Interviewer: The target is a reverse transcriptase RNase H-like domain-containing protein: MSSPVLIAPDFEKQFKLAVDASDNGIGAVLLQADEHGVDHPVCYYSKKFDKHQKNYSTIEKETLALILGLQHFDVYLGTTSFPITVYTDHNPLTFLSKMKNKNQRLMRWSLFLQSYNVDIKHIKGEDNVVPDSLSRI

The starting nanobody, numbered sequentially along its chain, is: QLQLVESGGGLVQPGGSLRLSCEASGFTSGIIVEGWYRQAPGKQRELVAFIRDNGRTDYADSVKGRFTISRDNAKNTVYLQMNSLRPEDTAIYYCAAIIVRKSHIYDYWGKGTPVTVSS

Predicted structure:
């Protein structure tokens, strides 16, 4: 099975980030649209949870996937003037806005995410295939 | 250990100005964002302004055009210049820094410096 063709990043265009988590880790893919509006991968990322992260709730694991994806791809995402479209099957910004004062981890995550201009787009898990597969490696 | 110490708060009349300073000491490697937050009595803590490691800045809508965040890397100090102060700017102002190391995110906070804007 061949890998999808990666494209070189174009810093004059919007980046998109798709993220997902499993019980064991996170997956992320950085995307950009071609001239026909079709998204192509720029780069992939995956990382296993440590023993403490494995015990996080589902929404906390999904939020961590976004955080780790943003941190990993910061060379692309930290300098852009465009909103970053984020595909995920949970809305971590709504979760964090309601929960940040409940504990130090959630406050820390809220502070980190505030430094990015993200636009969350909900996508069902069944449609988020590549990040889901990466989260299980 | 990273330590953050705020200074420059105080009592000021509406329309006045203050400059807050946040001096970082200790281990400063890995800071990706530094910012100012405020908490008014009975309110939740809110972001006022931040500055990224690459120099990008942003502000809460309520302070845009009146406040300016800046950084002096030689002094490890972040400043918040607050102009045209209003009574609703009254709060305890906290400096914060976010460090990322090996996929872990750490936050550090100063003790806060009170700012009172009263007519």
């Amino acid at each position: 099975m061949s890998s999808p063709v990666l494209i070189a990043p174009d810093f004059e265009k919007q980046f998109k980030l798709a993220v997902d988590a499993s019980d064991n880790g996170i997956g992320a893919v950085l995307l950009q649209a071609d001239e026909h509006g079709v998204d192509h991968p720029v780069c992939y990322y995956s990382k296993k949870f440590d023993k403490h992260q494995k015990n996080y709730s589902t929404i906390e694991k999904e939020t961590l996937a976004l955080i780790l994806g943003l941190q990993h791809f910061d060379v692309y995402l930290g300098t852009t003037s465009f909103p970053i479209t984020v595909y995920t099957d949970h809305n971590p910004l709504t979760f964090l806005s309601k929960m940040k004062n409940k504990n130090q981890r959630l406050m820390r995550w809220s502070l980190f995410l505030q430094s990015y201009n993200v636009d969350i787009k909900h996508i069902k898990g069944e449609d988020n295939v590549v990040p889901d597969s990466l989260s299980r490696i | 250990q990273l330590q953050l110490v705020e200074s420059g708060g105080g009592l000021v009349q509406p329309g006045g100005s203050l400059r807050l300073s946040c001096e970082a000491s200790g281990f400063t490697s890995g800071i990706i964002v530094e910012g100012w937050y405020r908490q008014a009595p009975g309110k939740q803590r809110e972001l006022v302004a931040f500055i990224r490691d690459n120099g990008r800045t942003d502000y809460a809508d309520s302070v845009k055009g009146r406040f300016t965040i800046s950084r002096d890397n030689a002094k490890n100090t972040v400043y918040l210049q607050m102009n045209s102060l209003r009574p609703e700017d009254t709060a305890i102002y906290y400096c914060a820094a976010i460090i990322v190391r090996k996929s872990h995110i750490y936050d550090y906070w100063g003790k806060g410096t009170p700012v009172t804007v009263s007519s």

Designer: All structures and binding effects here are computed predictions, with no experimental measurements behind them.

Interviewer: What does Ser103Gly do in the binder's CDR3?

Designer: It is predicted to improve binding, and this design becomes the template. Serine rests against target Lys47, whereas glycine makes a backbone hydrogen bond to target Gln53, perhaps because the loop bends more freely. Elsewhere, binder Tyr37 gains a hydrogen bond to target Ser110 and binder Arg52 engages target Tyr116, while binder Val33 leaves target Ser115.

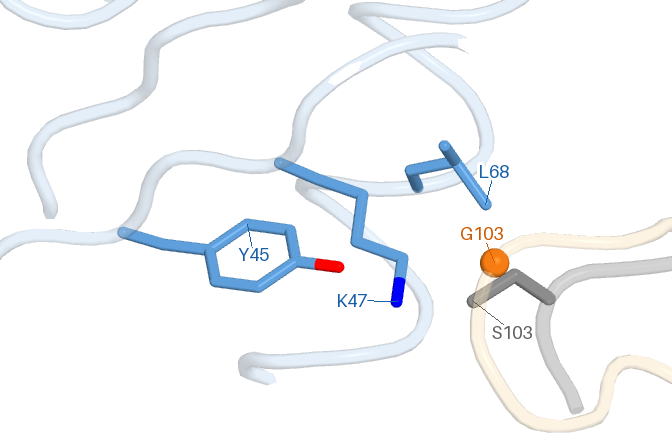
Ser103Gly, with the old side chain in gray, the new residue in orange, and target Tyr45, Lys47 and Leu68 in blue. These views use one predicted model apiece and draw its polar contacts as dashes; the text follows the consensus of the predictions, so the two can differ.

Interviewer: And Ile32Asn, in CDR1?

Designer: Predicted affinity is much higher, so the template takes this substitution too. Isoleucine lies against target Phe112; asparagine instead hydrogen-bonds to target Gln71, and binder Val33 picks up the contact with Phe112. The binder seems to gain a polar partner while keeping the aromatic ring covered.

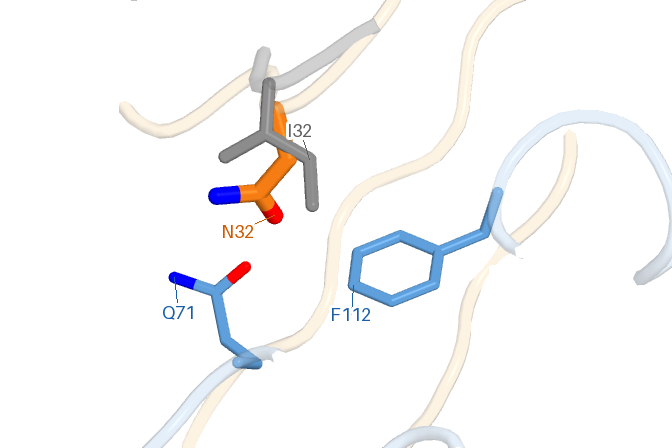
Ile32Asn beside target Gln71 and Phe112.

Interviewer: How does Arg52Tyr fare in CDR2?

Designer: It scores far below the template. Arginine forms a salt bridge with target Asp74, and both touches and hydrogen-bonds to target Ser115 and Tyr116. The tyrosine design cannot be placed reliably on the target, so its contacts are unknown, but a neutral ring cannot replace that charge pair.

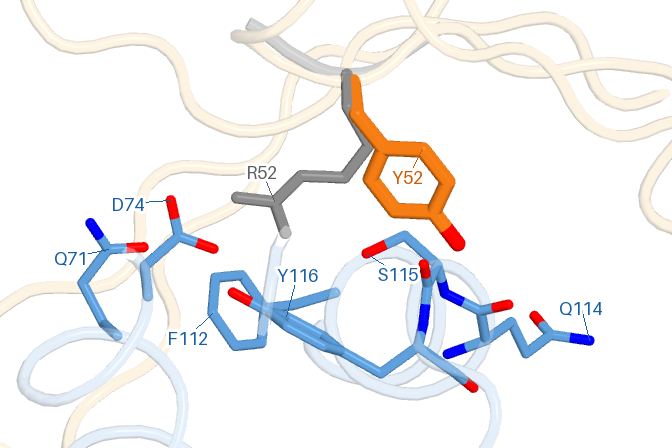
Arg52Tyr laid onto the earlier design's pose, with target Asp74, Ser115 and Tyr116.

Interviewer: What about Ile98Gln, in CDR3?

Designer: That is predicted to weaken binding greatly. Isoleucine sits on target Leu111 and Phe112, a hydrophobic patch on a helix. No dependable binding arrangement emerges for glutamine, whose polar amide is presumably a poor match for that surface.

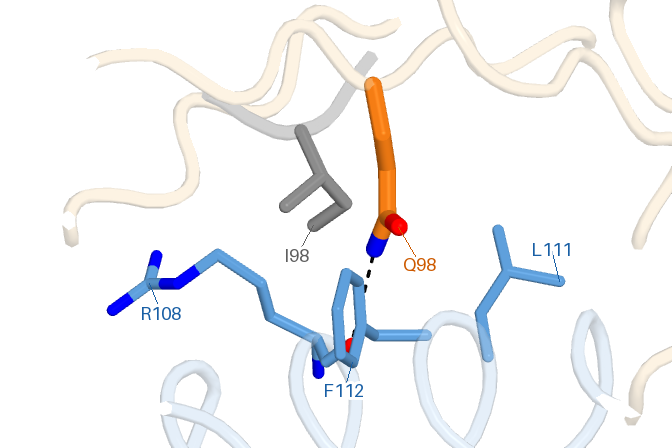
Ile98Gln with target Arg108, Leu111 and Phe112.

Interviewer: What happens with Val33Ile in CDR1?

Designer: Predicted affinity is far lower. Both side chains touch target Leu111 and Phe112, although binder Leu47 loses its contact with target Gln114. The extra carbon may nudge the binder out of position, but the contacts alone hardly explain so large a drop.

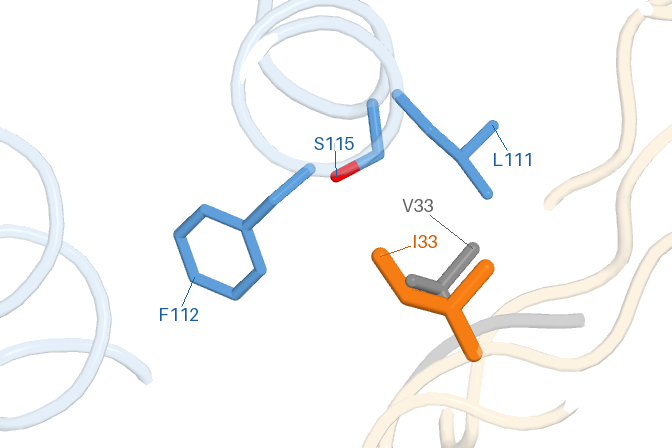
Val33Ile near target Leu111, Phe112 and Ser115.

Interviewer: And Asp107Glu, in CDR3?

Designer: It is predicted to impair binding severely. Like aspartate, glutamate lies against target Arg108 and forms a salt bridge with it. It even adds a hydrogen bond to target Trp109, while binder Val100 reaches target Ile67. These contacts do not account for the loss; evidently, keeping the charge is not enough.

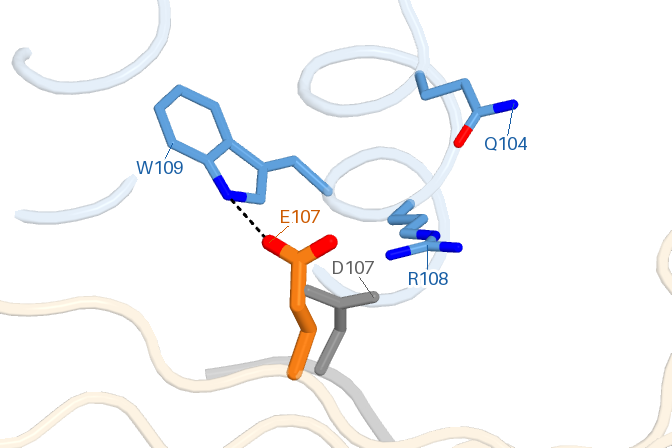
Asp107Glu with target Gln104, Arg108 and Trp109.

Interviewer: How does Arg52Asn compare with the template?

Designer: It scores far below it. Asparagine still touches target Ser115 and hydrogen-bonds to its backbone, but the links to target Asp74 and Tyr116 disappear. New packing by binder Asn32, Val33 and Phe50 does not compensate, which suggests that the position needs reach, positive charge or both.

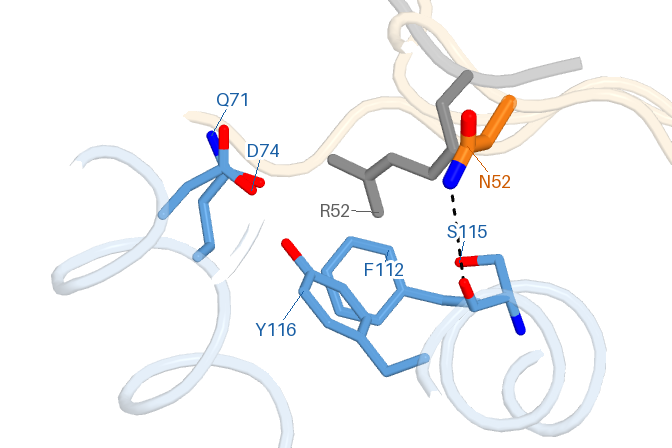
Arg52Asn alongside target Asp74, Ser115 and Tyr116.

Interviewer: And Arg52Lys?

Designer: Predicted affinity is about the same, and the template keeps arginine. Lysine preserves the salt bridge to target Asp74 and the packing against target Ser115, though not arginine's hydrogen bonds. Binder Asn32 and Val100 also gain contacts with target Phe112 and Ile67, respectively. Set beside tyrosine and asparagine, this points to a long, positive side chain as the main requirement.

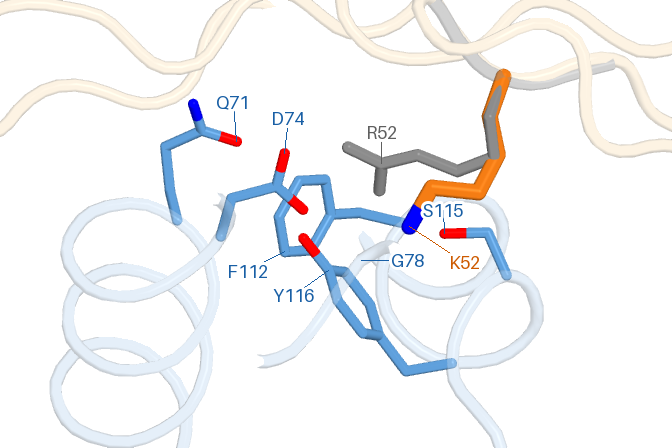
Arg52Lys with target Asp74, Gly78, Ser115 and Tyr116.

Interviewer: What comes of Ala96Ser+Ala97Tyr, at the base of CDR3?

Designer: The pair is predicted to weaken binding. Both alanines only graze target Leu111. Serine does likewise, tyrosine finds no lasting target contact, and binder Val100 gains one with target Ile67. The cost may lie in the shape of the loop, but the contacts do not show it, and neither substitution can be blamed alone.

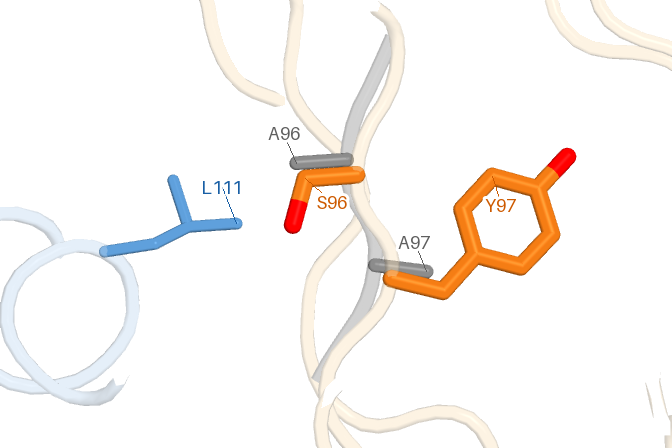
Ala96Ser+Ala97Tyr with target Leu111.

Interviewer: What does Asp107Trp do?

Designer: Its predicted affinity is much lower than the template's. Tryptophan cannot make aspartate's salt bridge to target Arg108, which may matter in this template. With no trustworthy model of the complex, where the ring goes is unclear.

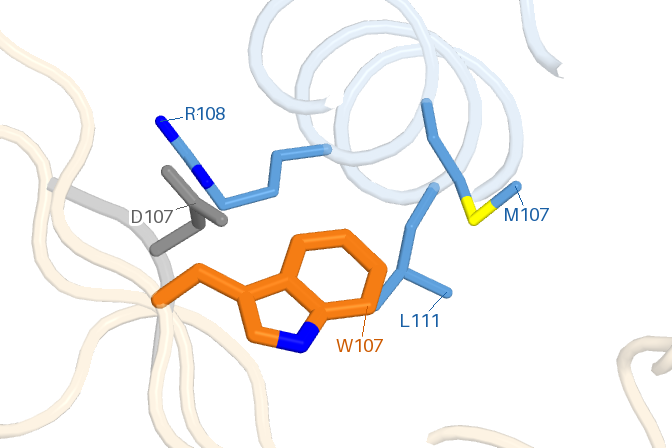
Asp107Trp with target Met107, Arg108 and Leu111.

Interviewer: And Asp107Gln?

Designer: This design also scores far below the template, and its placement is equally uncertain. Glutamine is polar but has no charge to pair with target Arg108. Since glutamate fares badly too, this template seems to favor aspartate's short length as well as its charge.

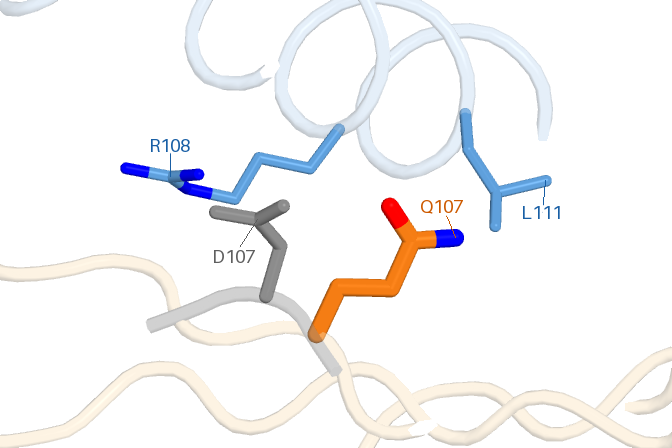
Asp107Gln with target Arg108 and Leu111.

Interviewer: How about Ile98Tyr?

Designer: It is predicted to impair binding sharply. Tyrosine meets target Leu111 and Phe112 just as isoleucine does, but the binder shifts on the target, possibly to make room for the ring. Together with the glutamine result, that suggests a need for a compact, nonpolar side chain.

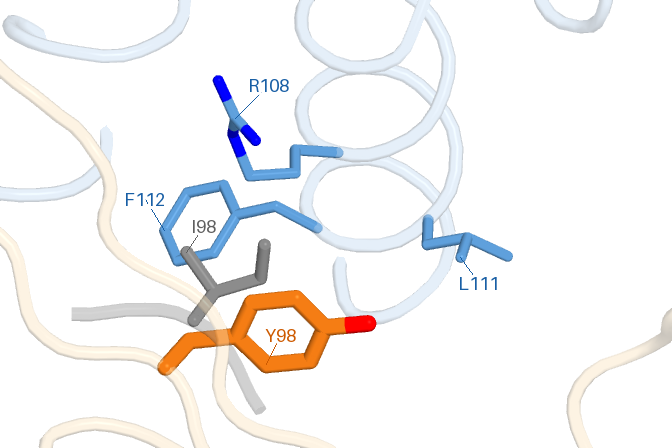
Ile98Tyr near target Arg108, Leu111 and Phe112.

Interviewer: What is the effect of Val33Ala?

Designer: Predicted affinity is far lower. Alanine loses valine's hold on target Leu111 and Phe112; binder Ile98 also comes off Leu111, and binder Val100 off Phe112. New contacts from binder Asn32, Leu47 and His104 do not make up for this. Valine appears to support the whole hydrophobic cluster.

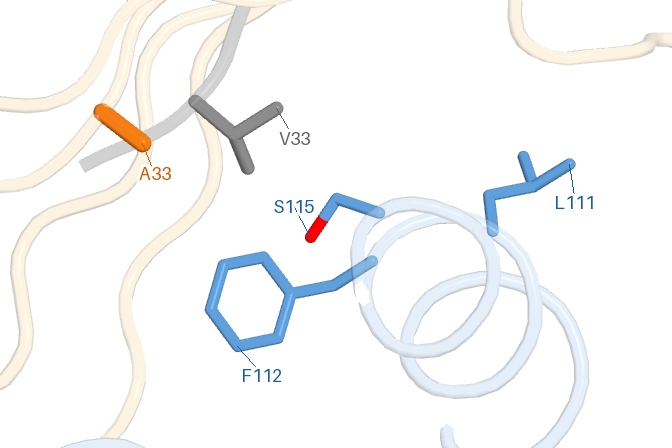
Val33Ala with target Leu111, Phe112 and Ser115.

Interviewer: And Val33Phe+Gly103Leu, across CDR1 and CDR3?

Designer: Together they are predicted to weaken binding greatly. Phenylalanine keeps target Phe112 but trades Leu111 for Ser115, while the binder's own framework Trp109 meets target Leu111. Leucine retains the backbone hydrogen bond to target Gln53 and adds packing against target Lys47, Phe49 and Gln53. The other results at binder position 33 make phenylalanine a suspect, but this design cannot separate the two substitutions.

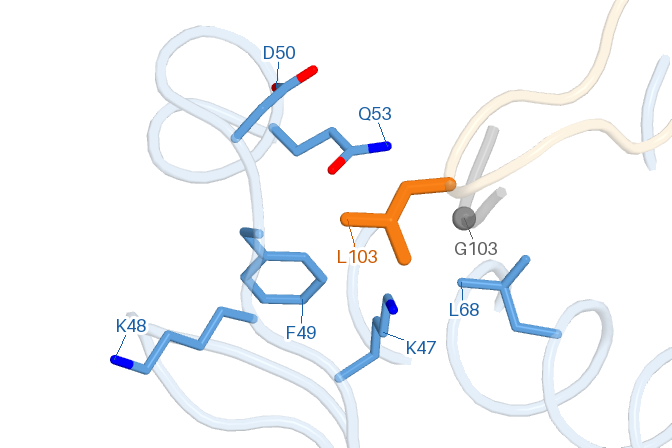
Gly103Leu beside target Lys47, Phe49 and Gln53.

Interviewer: What about Asp58Gly+Ile105Val, in CDR2 and CDR3?

Designer: This design scores above the template and replaces it. Binder position 58 has no persistent target contact before or after. Valine keeps isoleucine's contacts with target Ile67 and Trp109 but lets go of Leu64, and binder Val100 now reaches Ile67. The smaller side chain may let CDR3 settle, or glycine may help indirectly; the credit belongs to the pair.

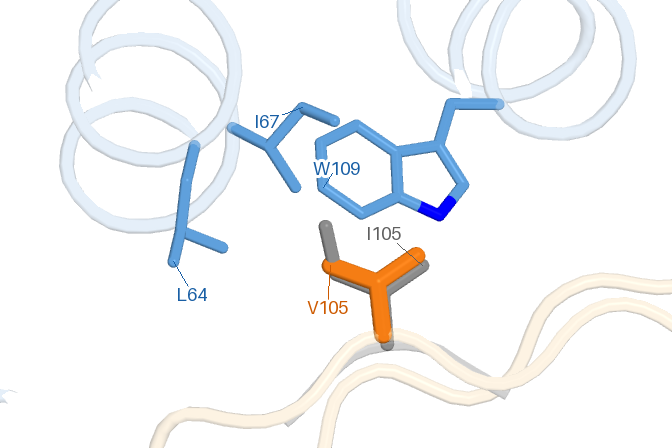
Ile105Val with target Leu64, Ile67 and Trp109.

Interviewer: How does Asp107Trp fare on this template?

Designer: Predicted affinity is essentially unchanged, so aspartate stays. Tryptophan gives up the salt bridge but still lies against target Arg108 and hydrogen-bonds to its backbone. Binder Ile98 gains a contact with target Trp109, while binder Tyr37 loses its hydrogen bonds to target Ser110 and Leu111. The same substitution is very costly on the previous template, so the changes at 58 and 105 seem to alter what this position tolerates.

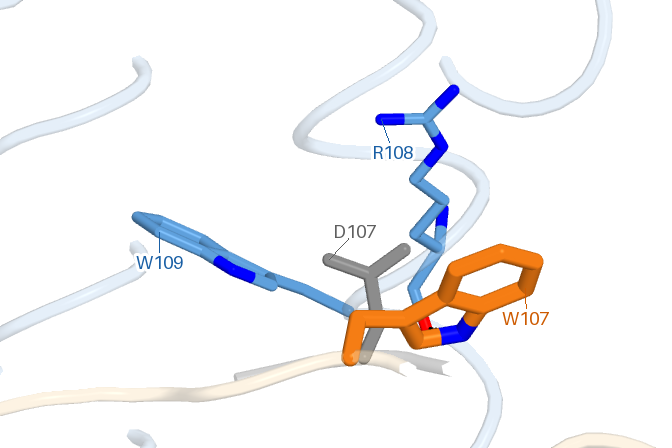
Asp107Trp with target Arg108 and Trp109.

Interviewer: Which design comes out best overall?

Designer: The one carrying Ile32Asn+Asp58Gly+Ser103Gly+Ile105Val. Its predicted affinity is far higher than the starting nanobody's, and its interface is modelled with confidence. Its sequence is: QLQLVESGGGLVQPGGSLRLSCEASGFTSGINVEGWYRQAPGKQRELVAFIRDNGRTGYADSVKGRFTISRDNAKNTVYLQMNSLRPEDTAIYYCAAIIVRKGHVYDYWGKGTPVTVSS

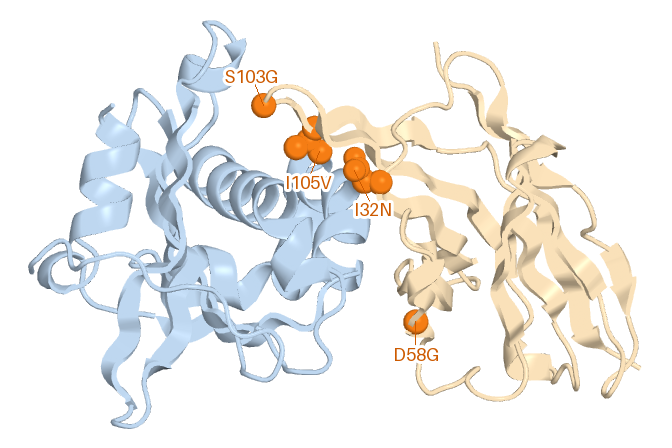
The final complex, with the target in pale blue, the binder in pale orange and the side chains that differ from the start as orange spheres.

Interviewer: So what does this target want from a binder?

Designer: The predictions favor closely fitted, aliphatic cover for target Leu111 and Phe112, supplied by binder Val33 and Ile98. Around that patch, they favor a long, positive side chain at binder position 52 for target Asp74, asparagine at 32 for target Gln71, and glycine at 103, whose backbone meets target Gln53. Binder Gly58 and Val105 are favored as a pair, and aspartate at 107 is the most dependable partner for target Arg108.

They argue against shrinking or enlarging binder Val33, putting an amide or a bulky ring at 98, removing the charge at 52, or introducing Ala96Ser+Ala97Tyr. Replacing binder Asp107 is risky, and its predicted cost depends on the rest of the design.